# Edits to a minibinder against a biotin-requiring enzyme from Bacillota

The binder covers two regions of its target, a biotin-requiring enzyme from Bacillota (the sequence may represent one domain). One is formed by the target's N-terminal strands, which offer nonpolar side chains and a backbone edge for pairing. The other is a glutamate-bearing strand nearer the C-terminus, together with nearby loops rich in proline and methionine. All structures and effects described here are computed predictions, not measurements.

Target sequence: MKTYEINVNGKVYQVGVKEIDEATYKNHTQQAETVSAPAATAAPVTGGSGATVSAPMPGVLLKIAVNVGDQVKAGQLLCLLEAMKMENEIVAPEDGVVSAIHVKQGEQVEAGAVLITL

Starting binder sequence: GPPPPAALPSYLILRPRFEDPNGTILTIPLEFRAPNPNEPLSPRDILKTIREVLEETLKLLKELYKKEPADYIKRFIKMTEESIEAIEEELNN

Predicted complex (target, then binder):
């Protein structure tokens, strides 16, 4: 993987370029779906105490990588939003338990739409 | 109760990516944090930041292509240009 730095208004960002070893990458992605969460959460809860995860821009949900009741960690992939001609990984901002999923794969959403409640 | 009003939180992690047909991936991890926790992030400000990041990424890709012309760099240049155009279209809405 090659990384480059760019400077935007005094802030440095990292641009990563990686050629994927398809066999290795696909195996790791498939294994991530077997997360075992021992803690049982209440039935679907609309008034959870966790963070909300919203669409930062309008687009289409390509993938929802979690289920209600799943335990997630900060930085864990929650969903993939196709927007502005790119795929955008939307990740958990903090540790939590998925209390509600408000969207479905293939659904068009607007900026600010709530996607997942932790 | 009803869902809360549509608003972004004060902290957001977003990882835009491009993937070319040969499986090469370009990714730019972004972190957005509102300077005041009482004010949510603005979708328009996020788009403006992403546009600026993509513009500098485009300059980088063009410089890399001049040094070592490669098809995947050329494809990323085109993809980056298309994304910038899409963002500008949304911001002008």
């Amino acid at each position: 993987m090659k990384t480059y730095e760019i400077n935007v208004n005094g802030k440095v960002y990292q641009v990563g370029v990686k050629e994927i070893d398809e066999a290795t990458y696909k195996n790791h992605t498939q294994q991530a779906e077997t997360v075992s969460a021992p803690a049982a959460t209440a039935a679907p809860v609309t008034g959870g105490s966790g963070a909300t995860v919203s669409a930062p821009m309008p687009g289409v949900l390509l993938k929802i990588a979690v289920n209600v009741g799943d335990q997630v960690k900060a930085g864990q992939l929650l969903c993939l939003l196709e927007a502005m001609k790119m795929e955008n990984e939307i990740v958990a901002p903090e540790d939590g338990v998925v209390s509600a999923i408000h969207v479905k794969q293939g659904e068009q959403v607007e900026a600010g739409a709530v996607l997942i409640t932790l | 109760g009803p869902p809360p009003p549509a608003a972004l939180p004060s902290y957001l992690i977003l990882r835009p990516r491009f993937e070319d047909p040969n499986g090469t991936i370009l990714t730019i991890p972004l972190e957005f944090r509102a300077p005041n926790p009482n004010e949510p992030l603005s979708p328009r400000d996020i788009l403006k930041t992403i546009r600026e990041v993509l513009e500098e990424t485009l300059k980088l890709l063009k410089e890399l292509y001049k040094k070592e012309p490669a098809d995947y760099i050329k494809r990323f240049i085109k993809m980056t240009e298309e994304s910038i155009e899409a963002i500008e279209e949304e911001l002008n809405n």

In the 93-residue starting binder, strand 1 pairs with target Glu87 and Glu89, and strand 2 with target Gly16 and Lys18. Helix 1 runs from target Pro56 and Met57 across to the N-terminal strands, while helix 2 covers target Met84. Each mutant is made from the working design, the best binder up to that point, and compared with it.

## 1. S10Q

Binder Ser10 lies in the loop before strand 1 and has no persistent contact with the target. With glutamine here, predicted binding is essentially unchanged. The longer polar side chain finds no partner either, which probably explains the result, and the edit is not kept.

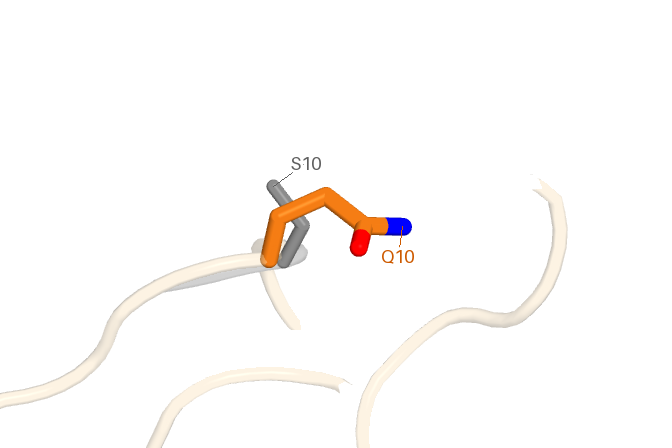
S10Q, with the old side chain in gray and the new one in orange; target residues, blue in the close-ups, are too distant to be drawn here. In every panel, a dashed line is a polar contact in that particular model; a bond that most other predictions lack is treated as absent in the text.

## 2. I46F

Binder Ile46, in helix 1, rests against target Pro56. The phenylalanine mutant is a poorer predicted binder and is set aside. The ring still meets target Pro56, and binder Leu14 gains contact with target Asn88 and Ile90, but binder Leu8 leaves target Ser54. The larger side chain may fit only by disturbing its neighbors.

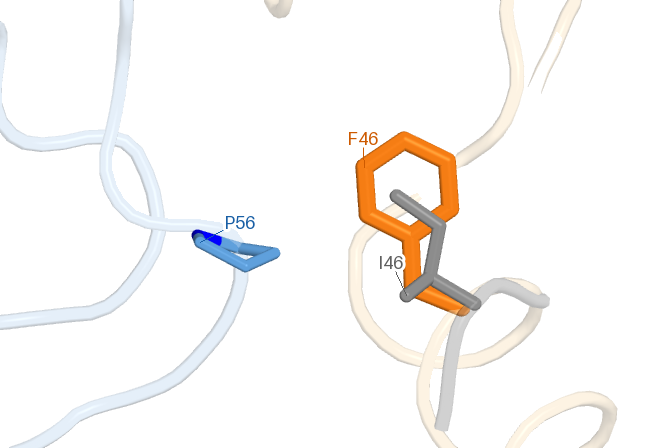
I46F beside target Pro56.

## 3. V53W/T57I/E90M

In binder helix 1, Val53 touches target Tyr13 and Thr57 touches target Val15. Binder Glu90, in helix 2, lies against target Pro58 and Met84. The mutant comes out behind in the prediction and is dropped.

The pose shifts: binder Trp53 meets target Lys2 and Tyr4, binder Ile57 has no lasting partner, and binder Met90 retains only target Pro58. Binder Ser83 also loses its hydrogen bond to the backbone of target Lys85. Tryptophan may be too bulky for the original arrangement, but the effects of the three edits cannot be separated.

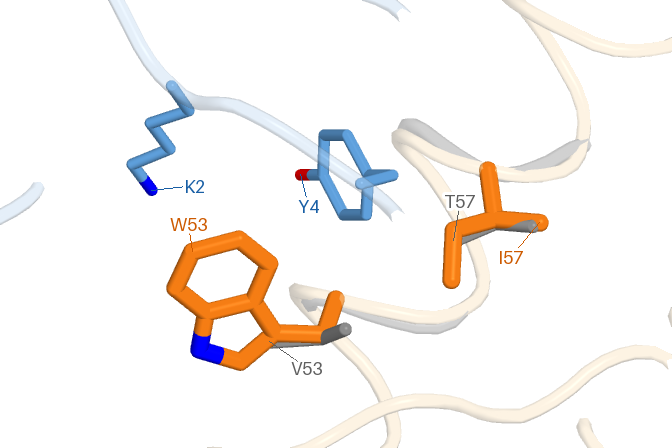
V53W/T57I with target Lys2 and Tyr4, the old binder superposed on the new pose.

## 4. G23R

Binder Gly23, in strand 2, only grazes target Lys18 and Ile20. Arginine leaves predicted binding about where it was, so glycine stays. Binder Arg23 lies against target Ile20 and Glu22, making a backbone hydrogen bond with the former and a salt bridge with the latter. The cost of ordering and desolvating a long, charged side chain may offset these additions.

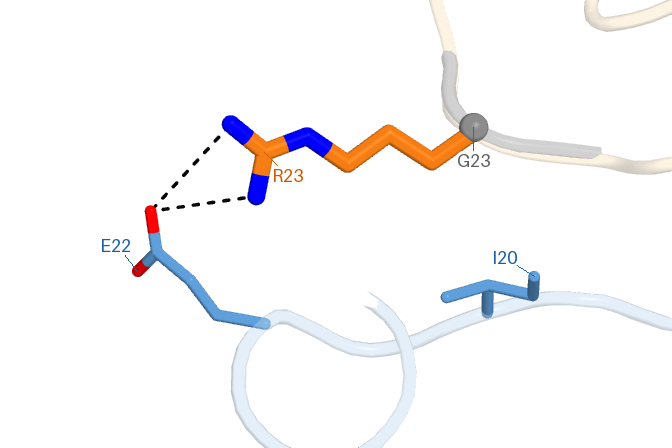
G23R with target Ile20 and Glu22.

## 5. L47V

Binder Leu47, in helix 1, sits against target Met57 and Met84. Predicted binding is reduced with valine, and leucine is retained. Binder Val47 touches target Met84 but no longer reaches Met57. Although contacts appear elsewhere, leucine's length seems to be needed to span these methionines.

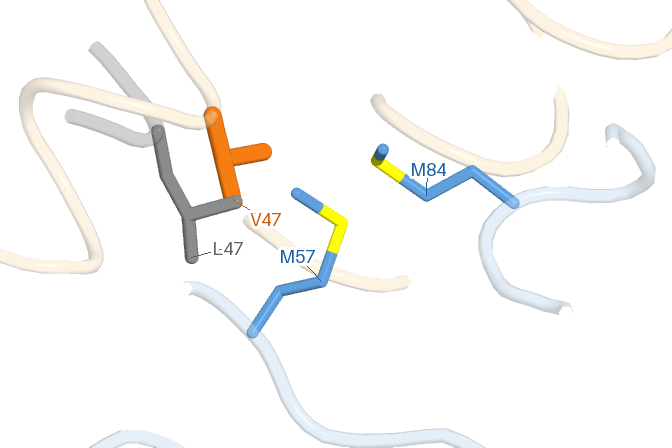
L47V with target Met57 and Met84.

## 6. R15E/E31R/E90Q

Binder Arg15, in strand 1, forms a backbone hydrogen bond and a salt bridge with target Glu89. Binder Glu31, in strand 3, brushes target Lys11, and binder Glu90 touches target Pro58 and Met84. This mutant is a far poorer predicted binder and is discarded.

In the shifted pose, binder Glu15 keeps the backbone bond but puts a negative charge beside target Glu89. Binder Arg31 has no stable contact, and binder Gln90 touches only target Met84. Replacing attraction with repulsion is a plausible cause, although R15E is not tested alone.

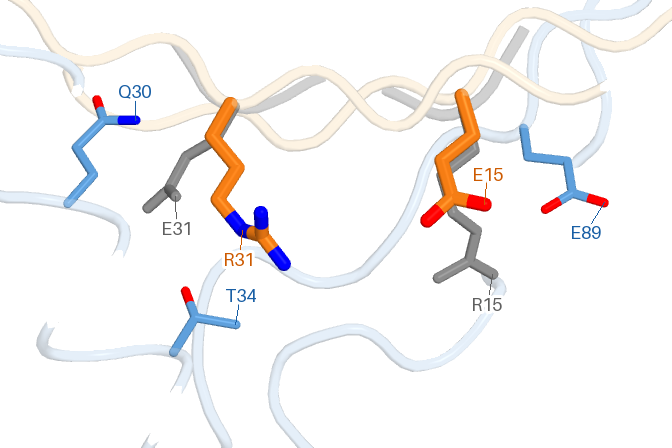
R15E/E31R with target Gln30, Thr34 and Glu89, the old binder superposed on the new pose.

## 7. V53Y

Binder Val53, the helix 1 partner of target Tyr13, is now edited alone. Tyrosine reduces predicted binding and is not adopted. Binder Tyr53 leaves that partner, hydrogen-bonds with target Lys2 and Tyr4, and lies against target Tyr4 and Val17. As with tryptophan in mutant 3, a large ring appears to require a different, less favorable fit with the target's N-terminal strands.

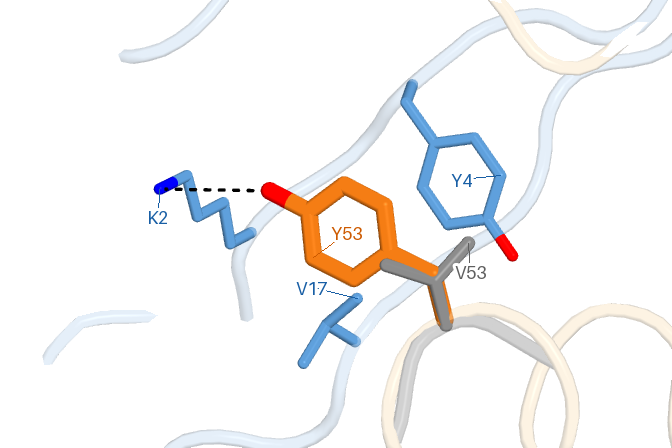
V53Y with target Lys2, Tyr4 and Val17, the old binder superposed on the new pose.

## 8. R17P

Binder Arg17, in strand 1, lies along target Glu87 and Glu89, holding the former by a backbone hydrogen bond and a salt bridge. The proline mutant falls far behind in the prediction and is rejected. It cannot be placed reliably on the target, so its contacts are unknown. Proline lacks both the charge and a backbone NH, and probably disrupts the strand pairing.

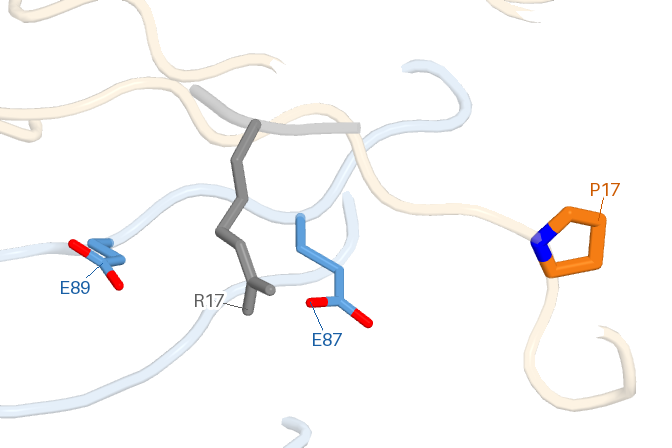
R17P with target Glu87 and Glu89, the mutant superposed on the earlier design's pose.

## 9. I25E

Binder Ile25, in strand 2, pairs through its backbone with target Lys18. The glutamate mutant comes out about level in the prediction and is not carried forward. Its backbone bond goes to target Asn9 instead, while binder Glu52 meets target Val17 and binder Leu61 meets target Val8. This suggests that the target's N-terminal strands can be modelled in more than one arrangement.

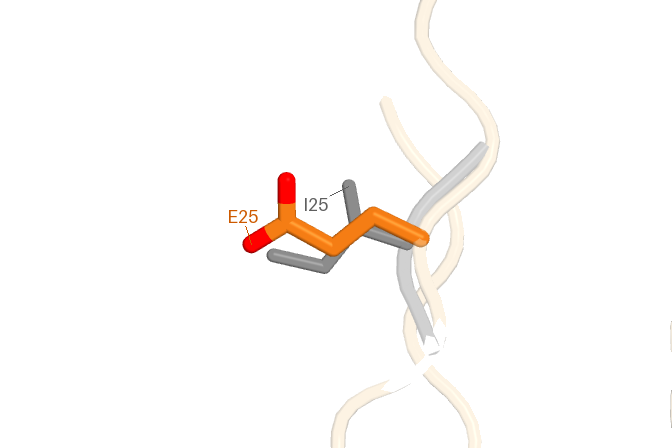
I25E, with the old binder superposed on the new pose and no target residue near enough to draw.

## 10. D20L

Binder Asp20, at the end of strand 1, makes no sustained contact with the target. Predicted binding is improved with leucine, and this mutant becomes the working design. Binder Leu20 has no target partner either, though binder Ser83 gains contact with target Met86. The contacts offer little explanation; leucine may favor the strand conformation, or removing a negative charge may suit the acidic target strand.

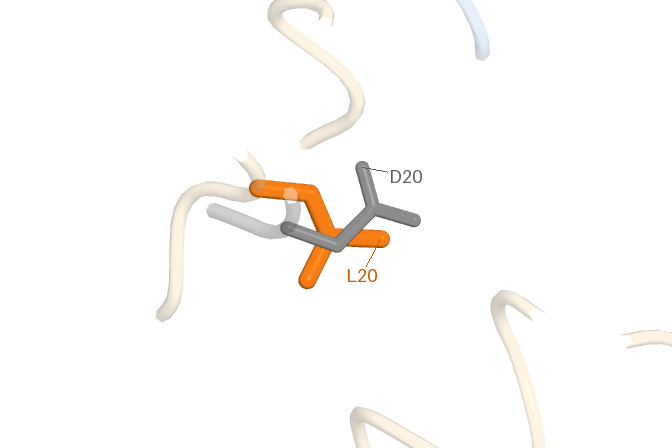
D20L, with no target residue near enough to draw.

## 11. L14I/I46V/E90S

Binder Leu14 in strand 1 and Ile46 in helix 1 both touch target Pro56, while binder Glu90 touches target Pro58 and Met84. Together the edits make no appreciable difference to predicted binding, and none is kept. Binder Ile14 holds target Pro56 and adds Ile90, binder Val46 only skims target Pro56, and binder Ser90 retains target Met84. Gains and losses in packing may cancel.

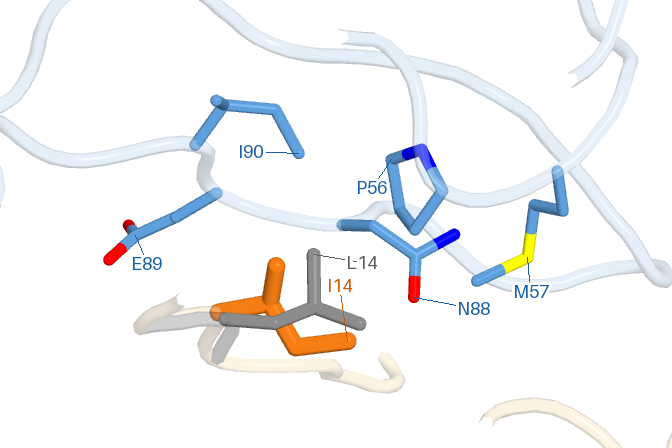
L14I with target Pro56, Met57, Asn88, Glu89 and Ile90.

## 12. E56R

Binder Glu56, in helix 1, lies across target Ile6 and Val8. Reversing its charge gives a poorer predicted binder, so glutamate remains. Binder Arg56 instead touches target Val15 and hydrogen-bonds to the backbone of target Gly16. These new contacts apparently do not make up for leaving the original nonpolar patch.

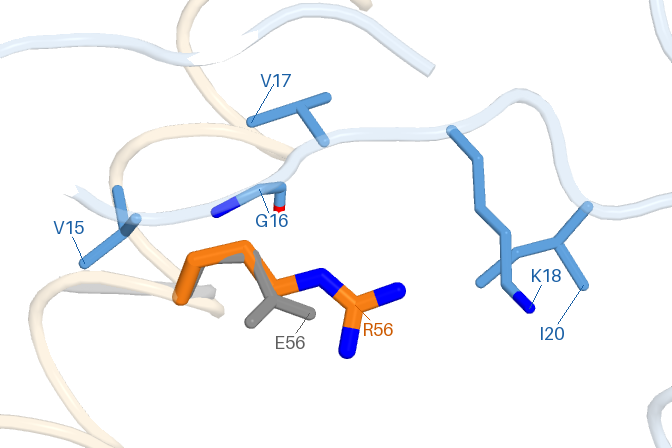
E56R with target Val15, Gly16, Val17, Lys18 and Ile20, the old binder superposed on the new pose.

## 13. I28L

Binder Ile28, in strand 2, rests on target Val15. Predicted binding is greatly reduced with leucine, and the edit is dropped. No dependable model of the complex emerges, so contacts cannot explain the size of the effect. The two residues are isomers, which suggests that isoleucine's β-branched shape, well suited to strands, matters here.

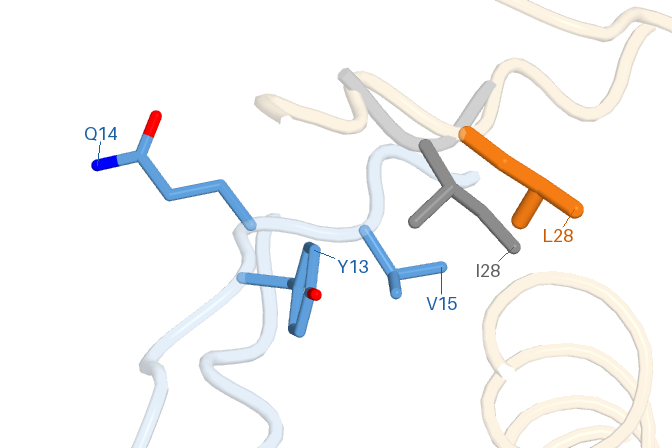
I28L with target Tyr13, Gln14 and Val15.

## 14. T24W

Binder Thr24, in strand 2, touches target Glu19. The tryptophan mutant is neither a better nor a poorer predicted binder, and the working design stands. Binder Trp24 spreads over target Val17, Lys18 and Glu19, and binder Gly23 gains a backbone bond with target Ile20. Covering this partly charged surface seems to be worth little.

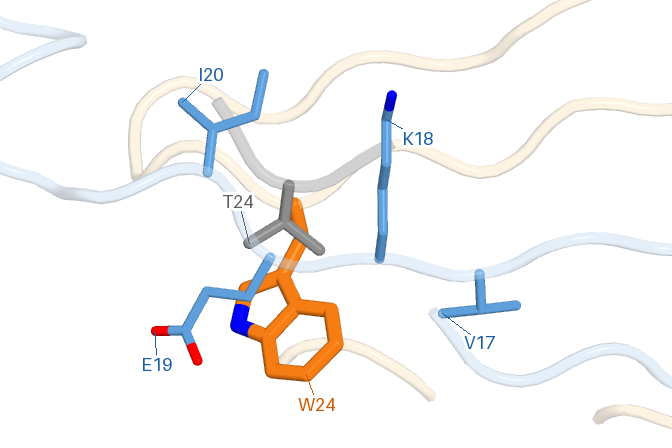
T24W with target Val17, Lys18, Glu19 and Ile20.

## 15. T24Y

The same binder threonine, next to target Glu19, becomes tyrosine. Predicted binding is again about unchanged, and threonine stays. Binder Tyr24 simply preserves the contact with target Glu19. The position appears to accommodate aromatic rings without benefiting from them.

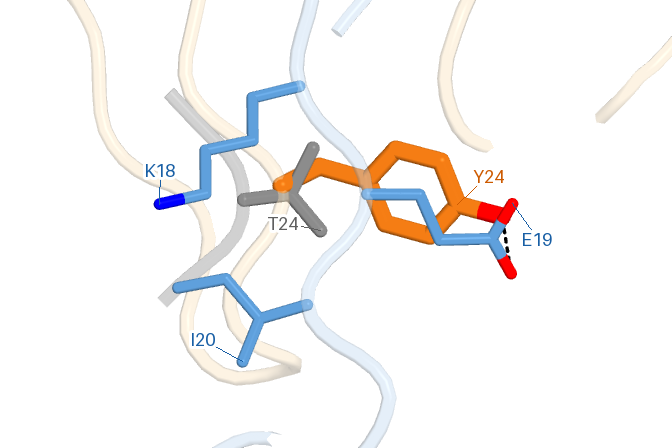
T24Y with target Lys18, Glu19 and Ile20.

## 16. I46R

Arginine replaces binder Ile46, which sits against target Pro56. The mutant comes out far behind in the prediction and is discarded. Its position on the target is uncertain, but a long, charged side chain probably suits this nonpolar site badly. With phenylalanine unfavorable and valine tolerated alongside other edits, the site seems to prefer a compact aliphatic residue.

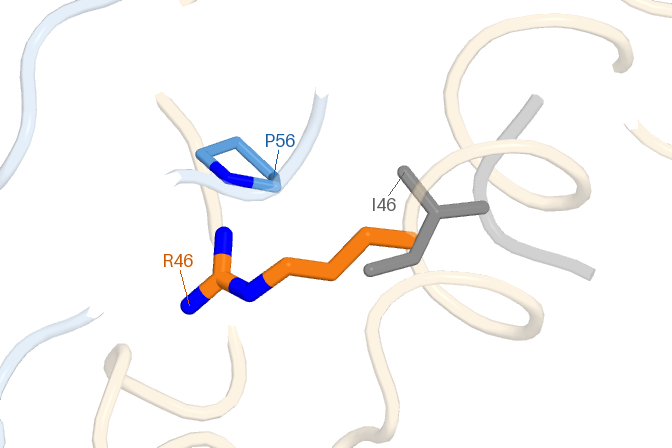
I46R beside target Pro56.

## 17. L60W

Binder Leu60, in helix 1, nestles among target Tyr4, Ile6 and Val15. Tryptophan makes a poorer predicted binder and is not retained. The ring keeps target Tyr4 and Ile6, but both it and binder Thr57 lose target Val15. Hydrogen bonds from binder Arg15 to target Gly75 and from binder Glu31 to target Lys11 also disappear. The added bulk may prop the helix away from the target strands.

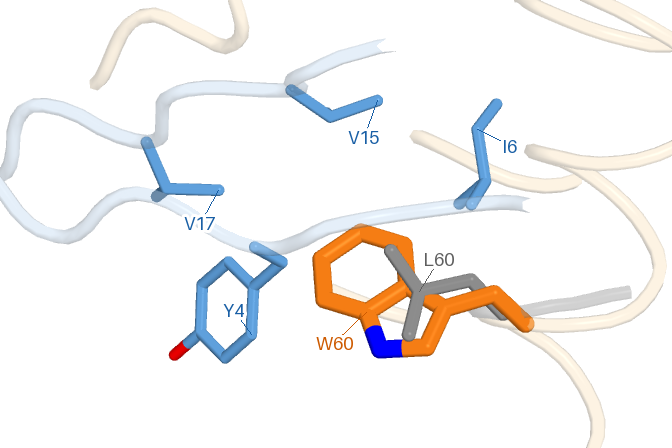
L60W with target Tyr4, Ile6, Val15 and Val17.

## 18. L12I

Binder Leu12, in strand 1, touches target Pro56. The isoleucine mutant comes out ahead in the prediction, and L12I joins D20L in the working design. Binder Ile12 has no regular target contact, binder Leu8 leaves target Ser54, and binder Glu31 loses its bond to target Lys11. These losses do not explain the gain; β-branching may help hold strand 1 in its pairing conformation.

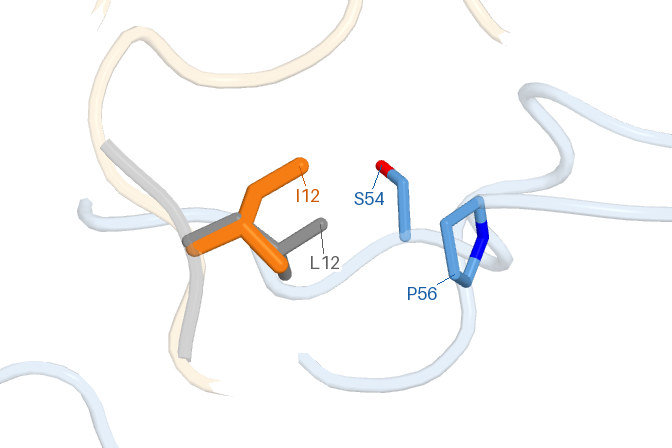
L12I with target Ser54 and Pro56.

## 19. P3M/L14F/I50M

Binder Pro3, in the N-terminal loop, touches target Glu110, and binder Leu14 touches target Pro56. Binder Ile50, in helix 1, makes only glancing contact with target Met57 and Met86. The mutant is a better predicted binder, and all three edits are carried forward.

Binder Phe14 reaches target Pro56, Met57, Asn88 and Ile90, and binder Met50 settles against target Met57, while binder Met3 has no consistent partner. Elsewhere, binder Ile13 gains target Pro93 and binder Glu90 loses target Pro58. Fuller nonpolar packing around target Met57 is a likely reason, though no single edit can be credited.

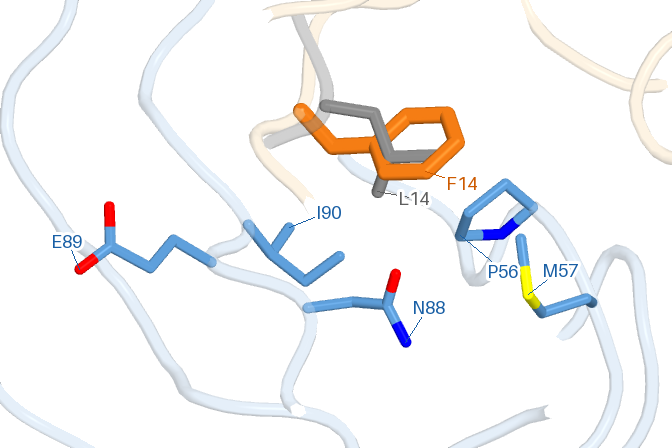
L14F with target Pro56, Met57, Asn88, Glu89 and Ile90.

## The final design

The best design overall is P3M/L12I/L14F/D20L/I50M. It is a far better predicted binder than the starting design, and its interface is modelled with confidence.

Final binder sequence: GPMPPAALPSYIIFRPRFELPNGTILTIPLEFRAPNPNEPLSPRDILKTMREVLEETLKLLKELYKKEPADYIKRFIKMTEESIEAIEEELNN

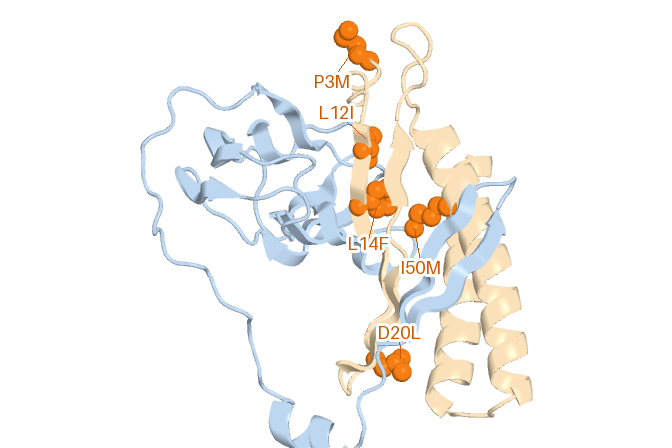
The whole final complex, with the target in pale blue, the binder in pale orange and the side chains that differ from the start as orange spheres.

## What this target wants from a binder

The predictions favor backbone pairing along both target strand edges. Opposite target Glu87 and Glu89, they favor arginine at binder positions 15 and 17. Against target Val15 they strongly prefer isoleucine to leucine at binder position 28. Binder Ile12 and Leu20 also help, apparently indirectly.

Around target Pro56, Met57 and Met84, the favored side chains are nonpolar and closely sized: a compact aliphatic residue at binder position 46, leucine at 47, and phenylalanine at 14 with methionine at 50, the last two supported only as part of a combined mutant. Facing the target's N-terminal strands, binder Val53, Glu56 and Leu60 are preferred to the larger replacements tried.

The predictions disfavor proline at binder position 17, arginine at 46 or 56, a shortened side chain at 47, aromatic bulk at 46, 53 or 60, and probably a negative charge at 15. Extra contacts from binder positions 23 and 24 bring no clear gain in predicted binding.